Editing a minibinder against an Alcanivorax DNA-binding protein

The target, a DNA-binding protein from Alcanivorax: MALLLKGNVLGYKKVARTNNKTGEVIEQHYVGIQVPKENGYDGEAITYDIRISKQLFSEGLAAHYEKFKGQEVYVPVFPSVWKGEKSAGINWFFSGDGKPKGVKA

The starting minibinder: GNDDDDFVEALLKMAMMMMIEMVAEHLREQKKKNGKMTKKEFMKEANNFLKEMKEFLSDDDDDEPVPIDKKEFEKAAEEYWKELKQ

All structures and binding effects here were computed rather than measured, and may be mistaken.

Candidate 1 made the edits F56->Y/L57->A in helix 2 of the starting binder, the first template (the best design so far). F56 had rested against target S53 and F78, and L57 against target S80 and F93. After these edits, predicted affinity was level with the template, so neither was kept. Y56 lay against target F78, S95 and G96, and A57 also reached F78, suggesting a roughly even trade of contacts.

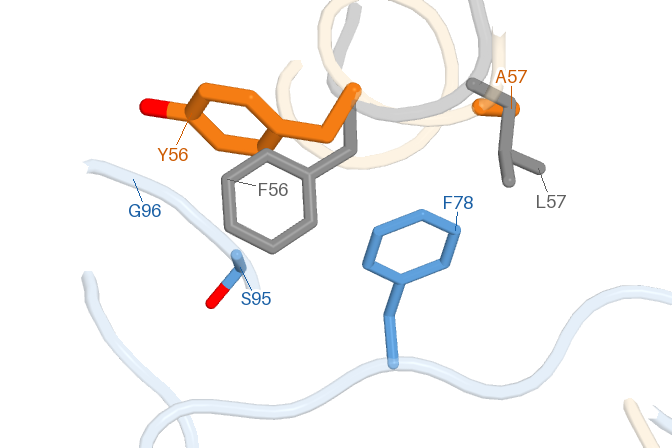
F56->Y/L57->A near target F78, S95 and G96, with the old binder overlaid on the new pose (old side chains gray, new orange, target blue). In every panel, a dashed line is a polar contact in that particular model; the text goes by what most predictions agree on, which may be fewer bonds.

Candidate 2 was F7->Y/D59->P/E64->D. Binder F7 and D59 had only grazed target A88 and K54, respectively, while loop residue E64 had a salt bridge to target K21. Set against the template, its computed binding was about the same, and the template stayed. The model could not place this candidate reliably, leaving no contacts to interpret.

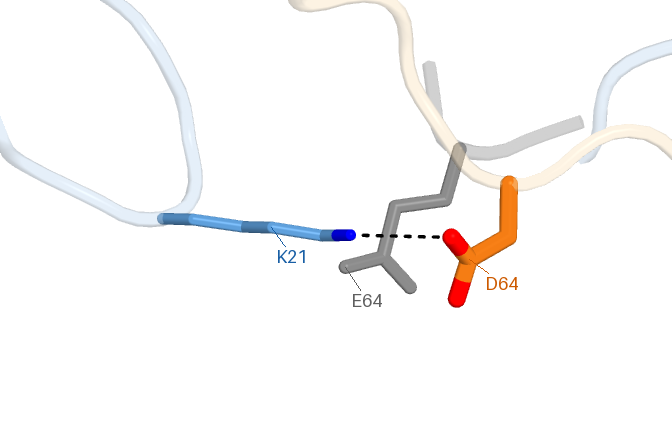
E64->D beside target K21.

Candidate 3 was L12->W/H26->Y/V66->P. In helix 1, L12 had touched target V81 and H26 target M1. Loop residue V66 had lain along target V81, W82 and K83, hydrogen bonding to V81 backbone to backbone. So edited, the binder was predicted to bind less readily and was dropped. Its pose was uncertain, but proline lacks a backbone NH and may have disturbed the pairing, or tryptophan may have been too bulky.

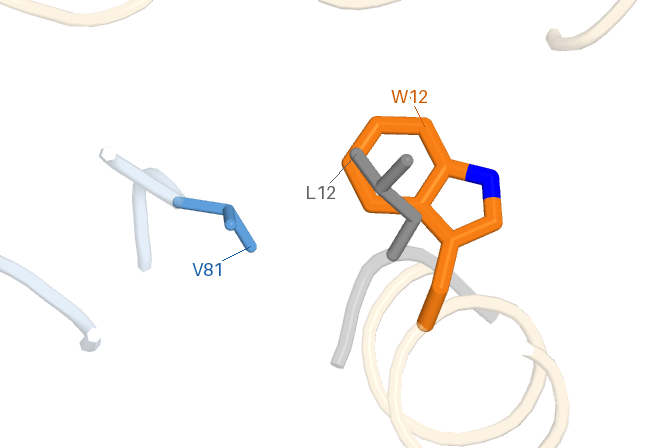
L12->W by target V81, with the candidate overlaid on the earlier pose.

Candidate 4 was E29->R/D60->H/E64->D. Binder E29 had no steady partner, while D60 in helix 2 and E64 had salt bridges to target R51 and K21, respectively. The edits left expected affinity about unchanged and were not kept. H60 touched target S53, D64 only brushed target K21, and R29 stayed free. New contacts from binder D61 to target S80 and F93 may have offset the lost bridges.

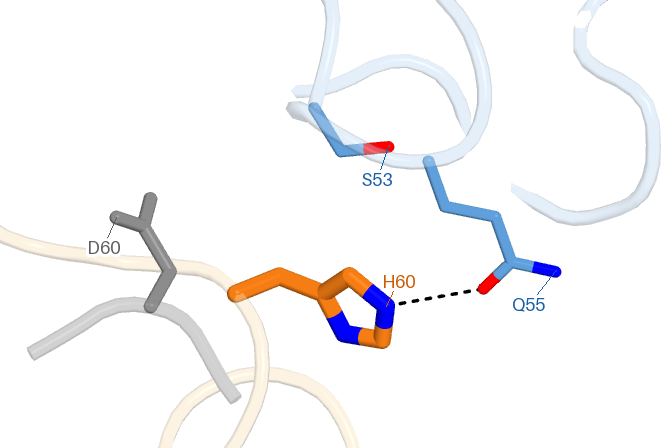
D60->H near target S53 and Q55, with the old binder overlaid on the new pose.

Candidate 5 was D5->E/H26->W/E64->Q. D5 in helix 1 had paired with target K83, H26 had touched target M1, and E64 had paired with target K21. Compared with the template, its predicted binding was indistinguishable, so nothing carried forward. No dependable pose emerged, though the tie hinted that the charge on binder E64 was dispensable.

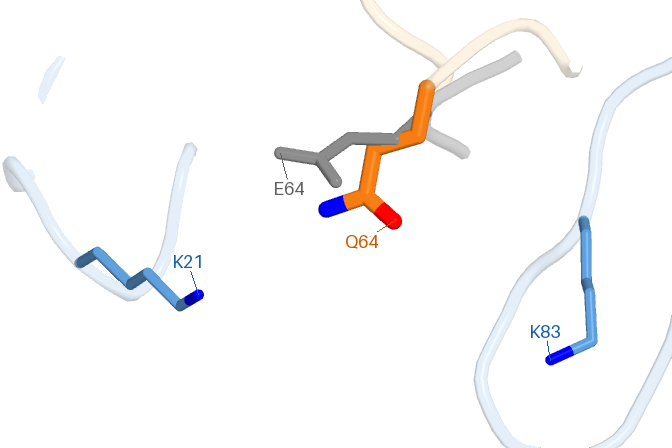
E64->Q near target K21 and K83.

Candidate 6 was L11->Y/H26->I/V66->L. L11 in helix 1 had nestled against target V81, G89 and I90, with H26 on target M1 and V66 along target V81 to K83. This binder was modelled to engage the target less readily and was discarded. Its placement was unclear. Tyrosine may have been too large or polar for the leucine's site, but the other edits could also have been responsible.

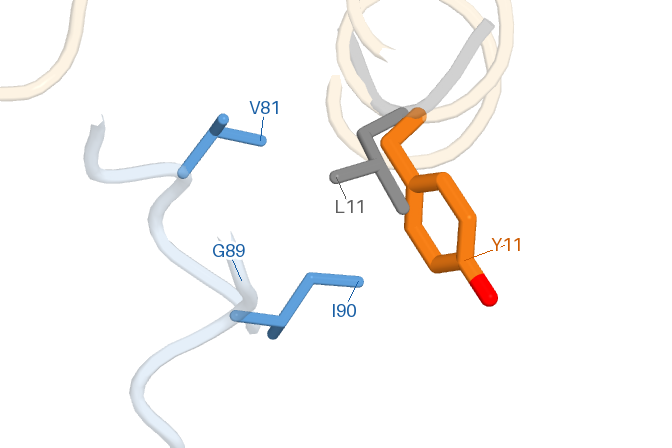
L11->Y among target V81, G89 and I90, with the candidate overlaid on the earlier pose.

Candidate 7 was M53->H alone, at a helix 2 position that had leaned on target F78. After the edit, computed affinity was on a par with the template, which stayed. H53 still met F78, which apparently accepted either side chain. Binder E64 gained a backbone hydrogen bond with target K83, while binder D63 lost its salt bridge to target R17.

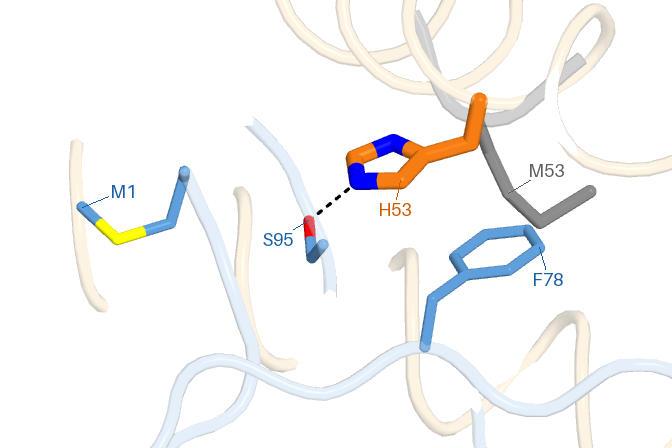
M53->H near target M1, F78 and S95, with the old binder overlaid on the new pose.

Candidate 8 was F7->L/E45->D/D63->F. F7 had skimmed target A88, E45 in helix 2 had skimmed target M1, and loop residue D63 had paired with target R17 and touched W82. Against the template, predicted binding was much the same, and the edits were set aside. L7 and D45 settled onto A88 and M1, while F63 lay on target N91 and F93. Added packing plausibly compensated for the missing salt bridge.

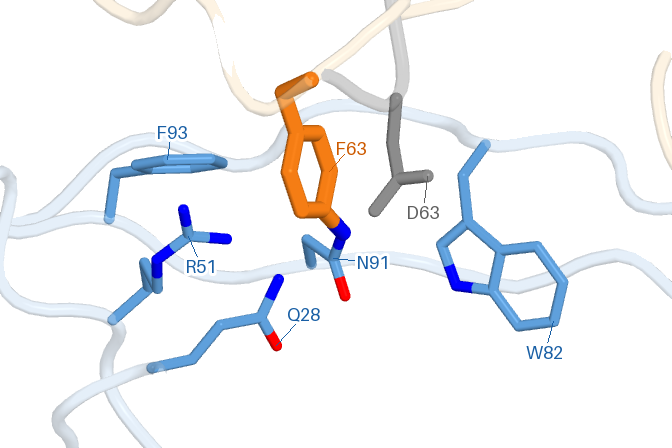
D63->F near target W82, N91 and F93, with the old binder overlaid on the new pose.

Candidate 9 was D5->E/L12->I, two conservative helix 1 edits at residues that had contacted target K83 and V81, respectively. The binder was expected to bind as before, and the template was retained. The pose was unresolved, but preserving the charge of one residue and the hydrophobicity of the other may have been enough.

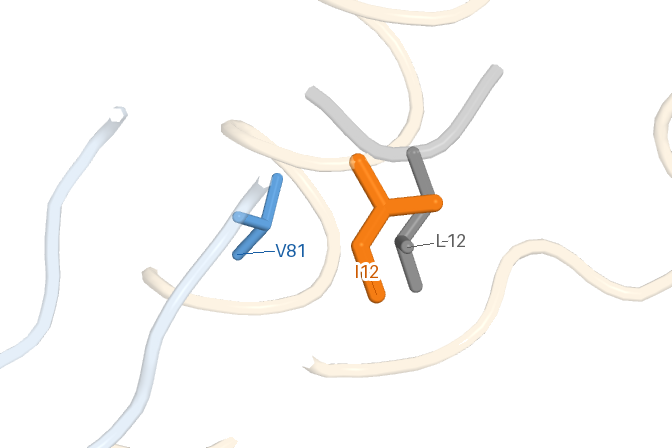
L12->I beside target V81.

Candidate 10 was D60->Y/P65->L. D60 had held a salt bridge to target R51, and loop residue P65 had hardly reached target S80, V81 and W82. After these edits, the binder showed a predicted gain in affinity and became the template. Y60 lay against target R51, S53 and F93 and hydrogen bonded to the S53 backbone, while L65 also met F93. Covering that aromatic ring may have helped, though this comparison could not separate the edits.

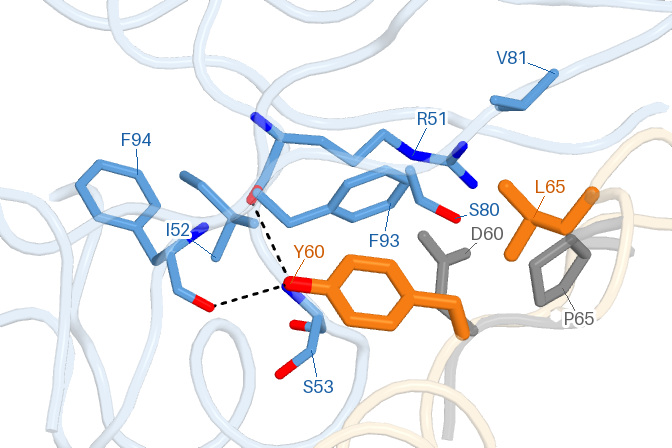
D60->Y/P65->L near target R51, S53 and F93, with the old binder overlaid on the new pose.

Candidate 11 was the reversion Y60->D, removing the tyrosine from target R51, S53 and F93. Set against the template, its computed binding was superior, and it took over. D60 regained the salt bridge to R51, which apparently suited this spot better than aromatic packing. Only P65->L now differed from the start, so the net predicted gain belonged to that edit.

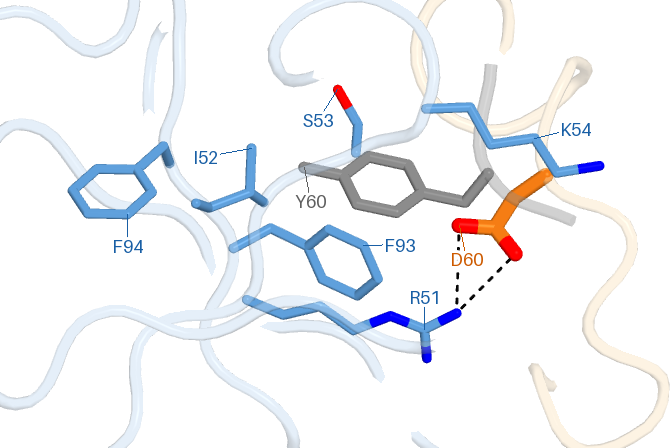
Y60->D near target R51, S53 and F93.

Candidate 12 was L11->A/H26->N/V66->M. L11 had contacted target V81, A88, G89 and I90, H26 target M1, and V66 target V81 to K83. The binder was now predicted to bind less readily and was dropped. N26 and M66 preserved their predecessors' contacts, but A11 reached only V81. Lost packing at binder position 11 was the likeliest cause, and together with candidate 6 it suggested a site sized for leucine.

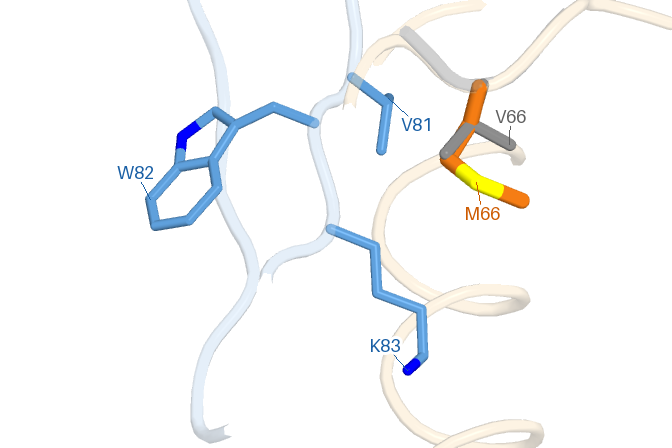
V66->M alongside target V81, W82 and K83.

Candidate 13 was L12->M/D62->Y/D63->S. L12 had touched target V81. Loop residue D62 had formed salt bridges with target R17 and R51 and a hydrogen bond with Q28, while D63 had paired with target R17 and contacted N19 to K21. These edits brought a large loss in predicted affinity and were rejected. M12 still met V81, but Y62 merely lay against target R51 and F93, S63 had no stable partner, and binder D60 lost its salt bridge too. Stripping acids from this basic patch probably did the damage.

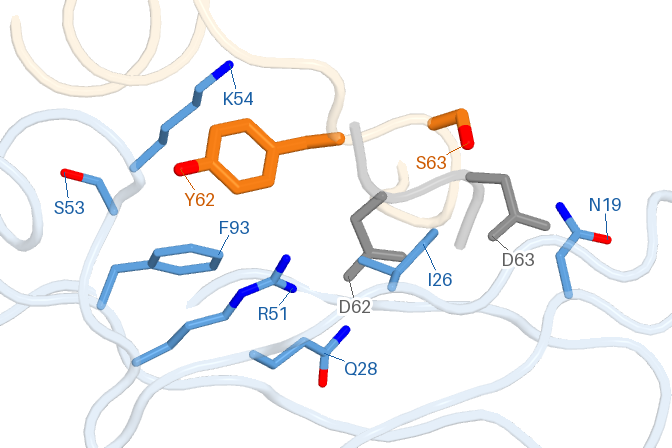
D62->Y/D63->S near target N19, Q28, R51 and F93.

Candidate 14 was D4->V/F7->L/D61->G. D4 in helix 1 had no lasting contact, and F7 had rested on target A88. Loop residue D61 had paired with target K54 and hydrogen bonded to N19, but sat near the like-charged target E24. Its modelled binding surpassed the template's, and all three edits carried forward. V4 lay against target K83, K86 and S87, L7 kept A88, and G61 just brushed target I26. New packing, relief of repulsion, or both could have contributed.

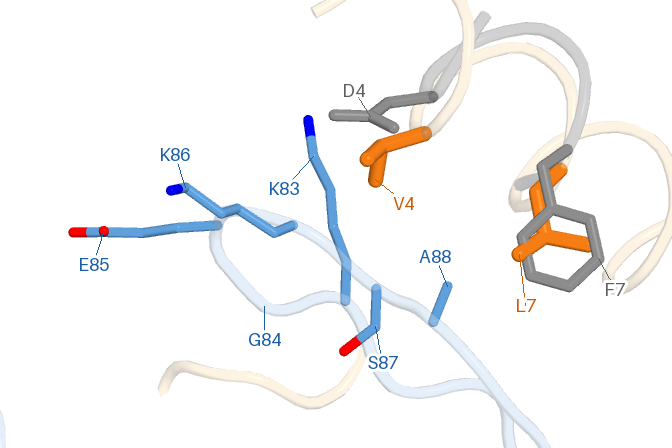
D4->V/F7->L near target K83, K86, S87 and A88.

Candidate 15 was L7->F/D62->Y. L7 had touched target A88, and D62 had engaged target R17, R51 and Q28. With this pair, the binder was predicted to bind far less readily, so the template stood. F7 still met A88, whereas Y62 only leaned on R51, without the salt bridges or hydrogen bond. The steep loss echoed candidate 13 and pointed to D62->Y, although that edit was not tested alone.

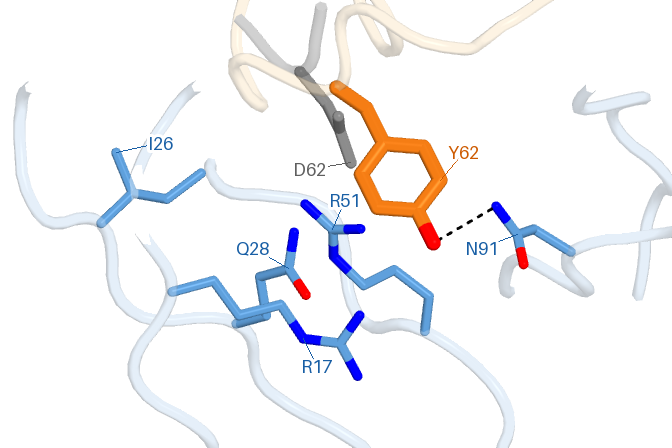
D62->Y among target R17, Q28 and R51.

Candidate 16 was L65->I, at the loop position that had rested on target F93. After the edit, expected affinity roughly matched the template, and leucine stayed. I65 only grazed target S80, V81, W82 and F93. Since looser packing cost so little, the earlier benefit of P65->L may have come partly from freeing the backbone of proline.

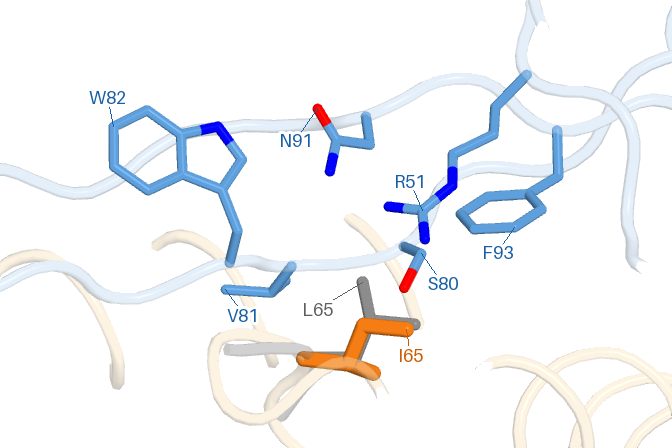
L65->I near target S80, V81, W82 and F93.

Candidate 17 was F56->V/L57->V/E64->R. Binder F56 had touched target L56, F78, S95 and G96, and L57 target F78, S80 and F93. E64 had a salt bridge to target R17 and a backbone hydrogen bond with target K83. Compared with the template, its predicted binding was stronger, and it became the new template. V56 met target F78 and F93, V57 made little contact, and R64 kept the backbone bond and touched target W82, despite sitting near the positive R17. Binder M22, D59 and D60 gained contacts with target F78, K54 and F93, respectively. The interface may have settled better overall, but the contacts did not clearly explain the gain.

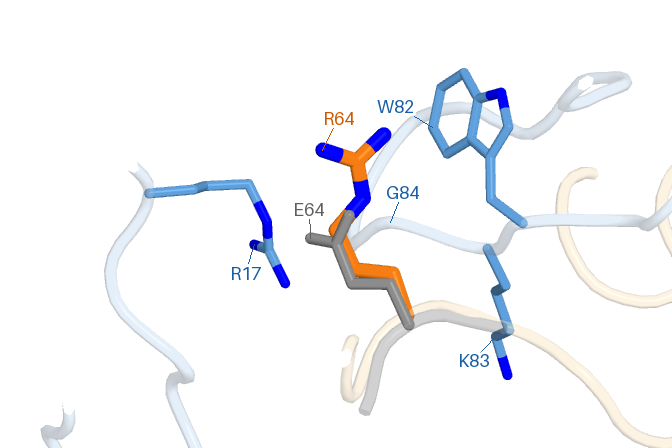
E64->R near target R17, W82 and K83.

Candidate 18 was E25->D/E45->N/F49->L. E25 in helix 1 had no regular partner, while in helix 2, E45 had grazed target M1 and F49 had rested on it. The binder was computed to bind as before, and the edits were not kept. D25 stayed free, N45 and L49 both touched M1, and binder M22 lost target F78. The area around M1 seemed tolerant of different side chains.

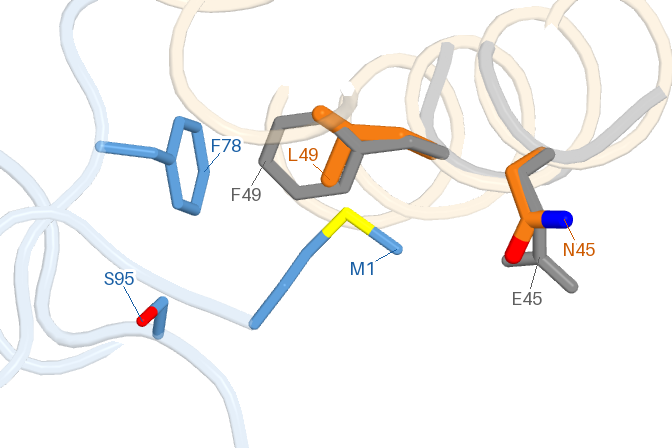
F49->L/E45->N near target M1, F78 and S95.

The best design was candidate 17, which carried D4->V/F7->L/F56->V/L57->V/D61->G/E64->R/P65->L relative to the start. It had a confidently modelled interface and was predicted to bind far better than the starting binder.

Its sequence: GNDVDDLVEALLKMAMMMMIEMVAEHLREQKKKNGKMTKKEFMKEANNFLKEMKEVVSDDGDDRLVPIDKKEFEKAAEEYWKELKQ

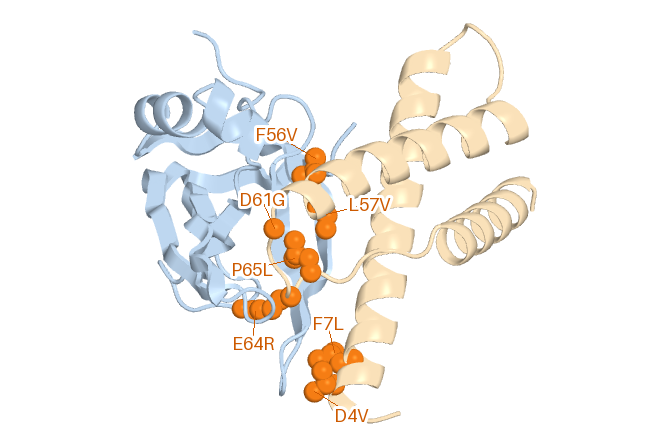
The final complex, with the target pale blue, the binder pale orange and side chains that differ from the start as orange spheres.

Above all, the predictions favored acidic binder residues facing target R17 and R51. Binder D62 bridged both arginines, flanked by D60 and D63, and both candidates with tyrosine at 62 fell sharply. Aspartate also beat tyrosine at 60. Acid was not needed throughout, however, since binder D61, near target E24, and binder E64 were both replaced in improved candidates.

The predictions also favored hydrophobic side chains of moderate size along the target's strands: binder L11 and L12 on target V81, M18 on target P79 and W92, and M22 and V56 on target F78, with V4 and L7 extending helix 1's contact toward target K83 to A88. In the binder loop, they favored leucine or isoleucine over proline at 65, beside a V66 whose backbone paired with target V81. Binder positions 45, 49 and 53 tolerated the replacements tried.

The edits to avoid, on these predictions, were removing the acid at binder position 62, putting alanine or tyrosine at 11, and, more tentatively, tryptophan at 12 or replacing V66. Each came bundled with other edits, so the blame remained an inference.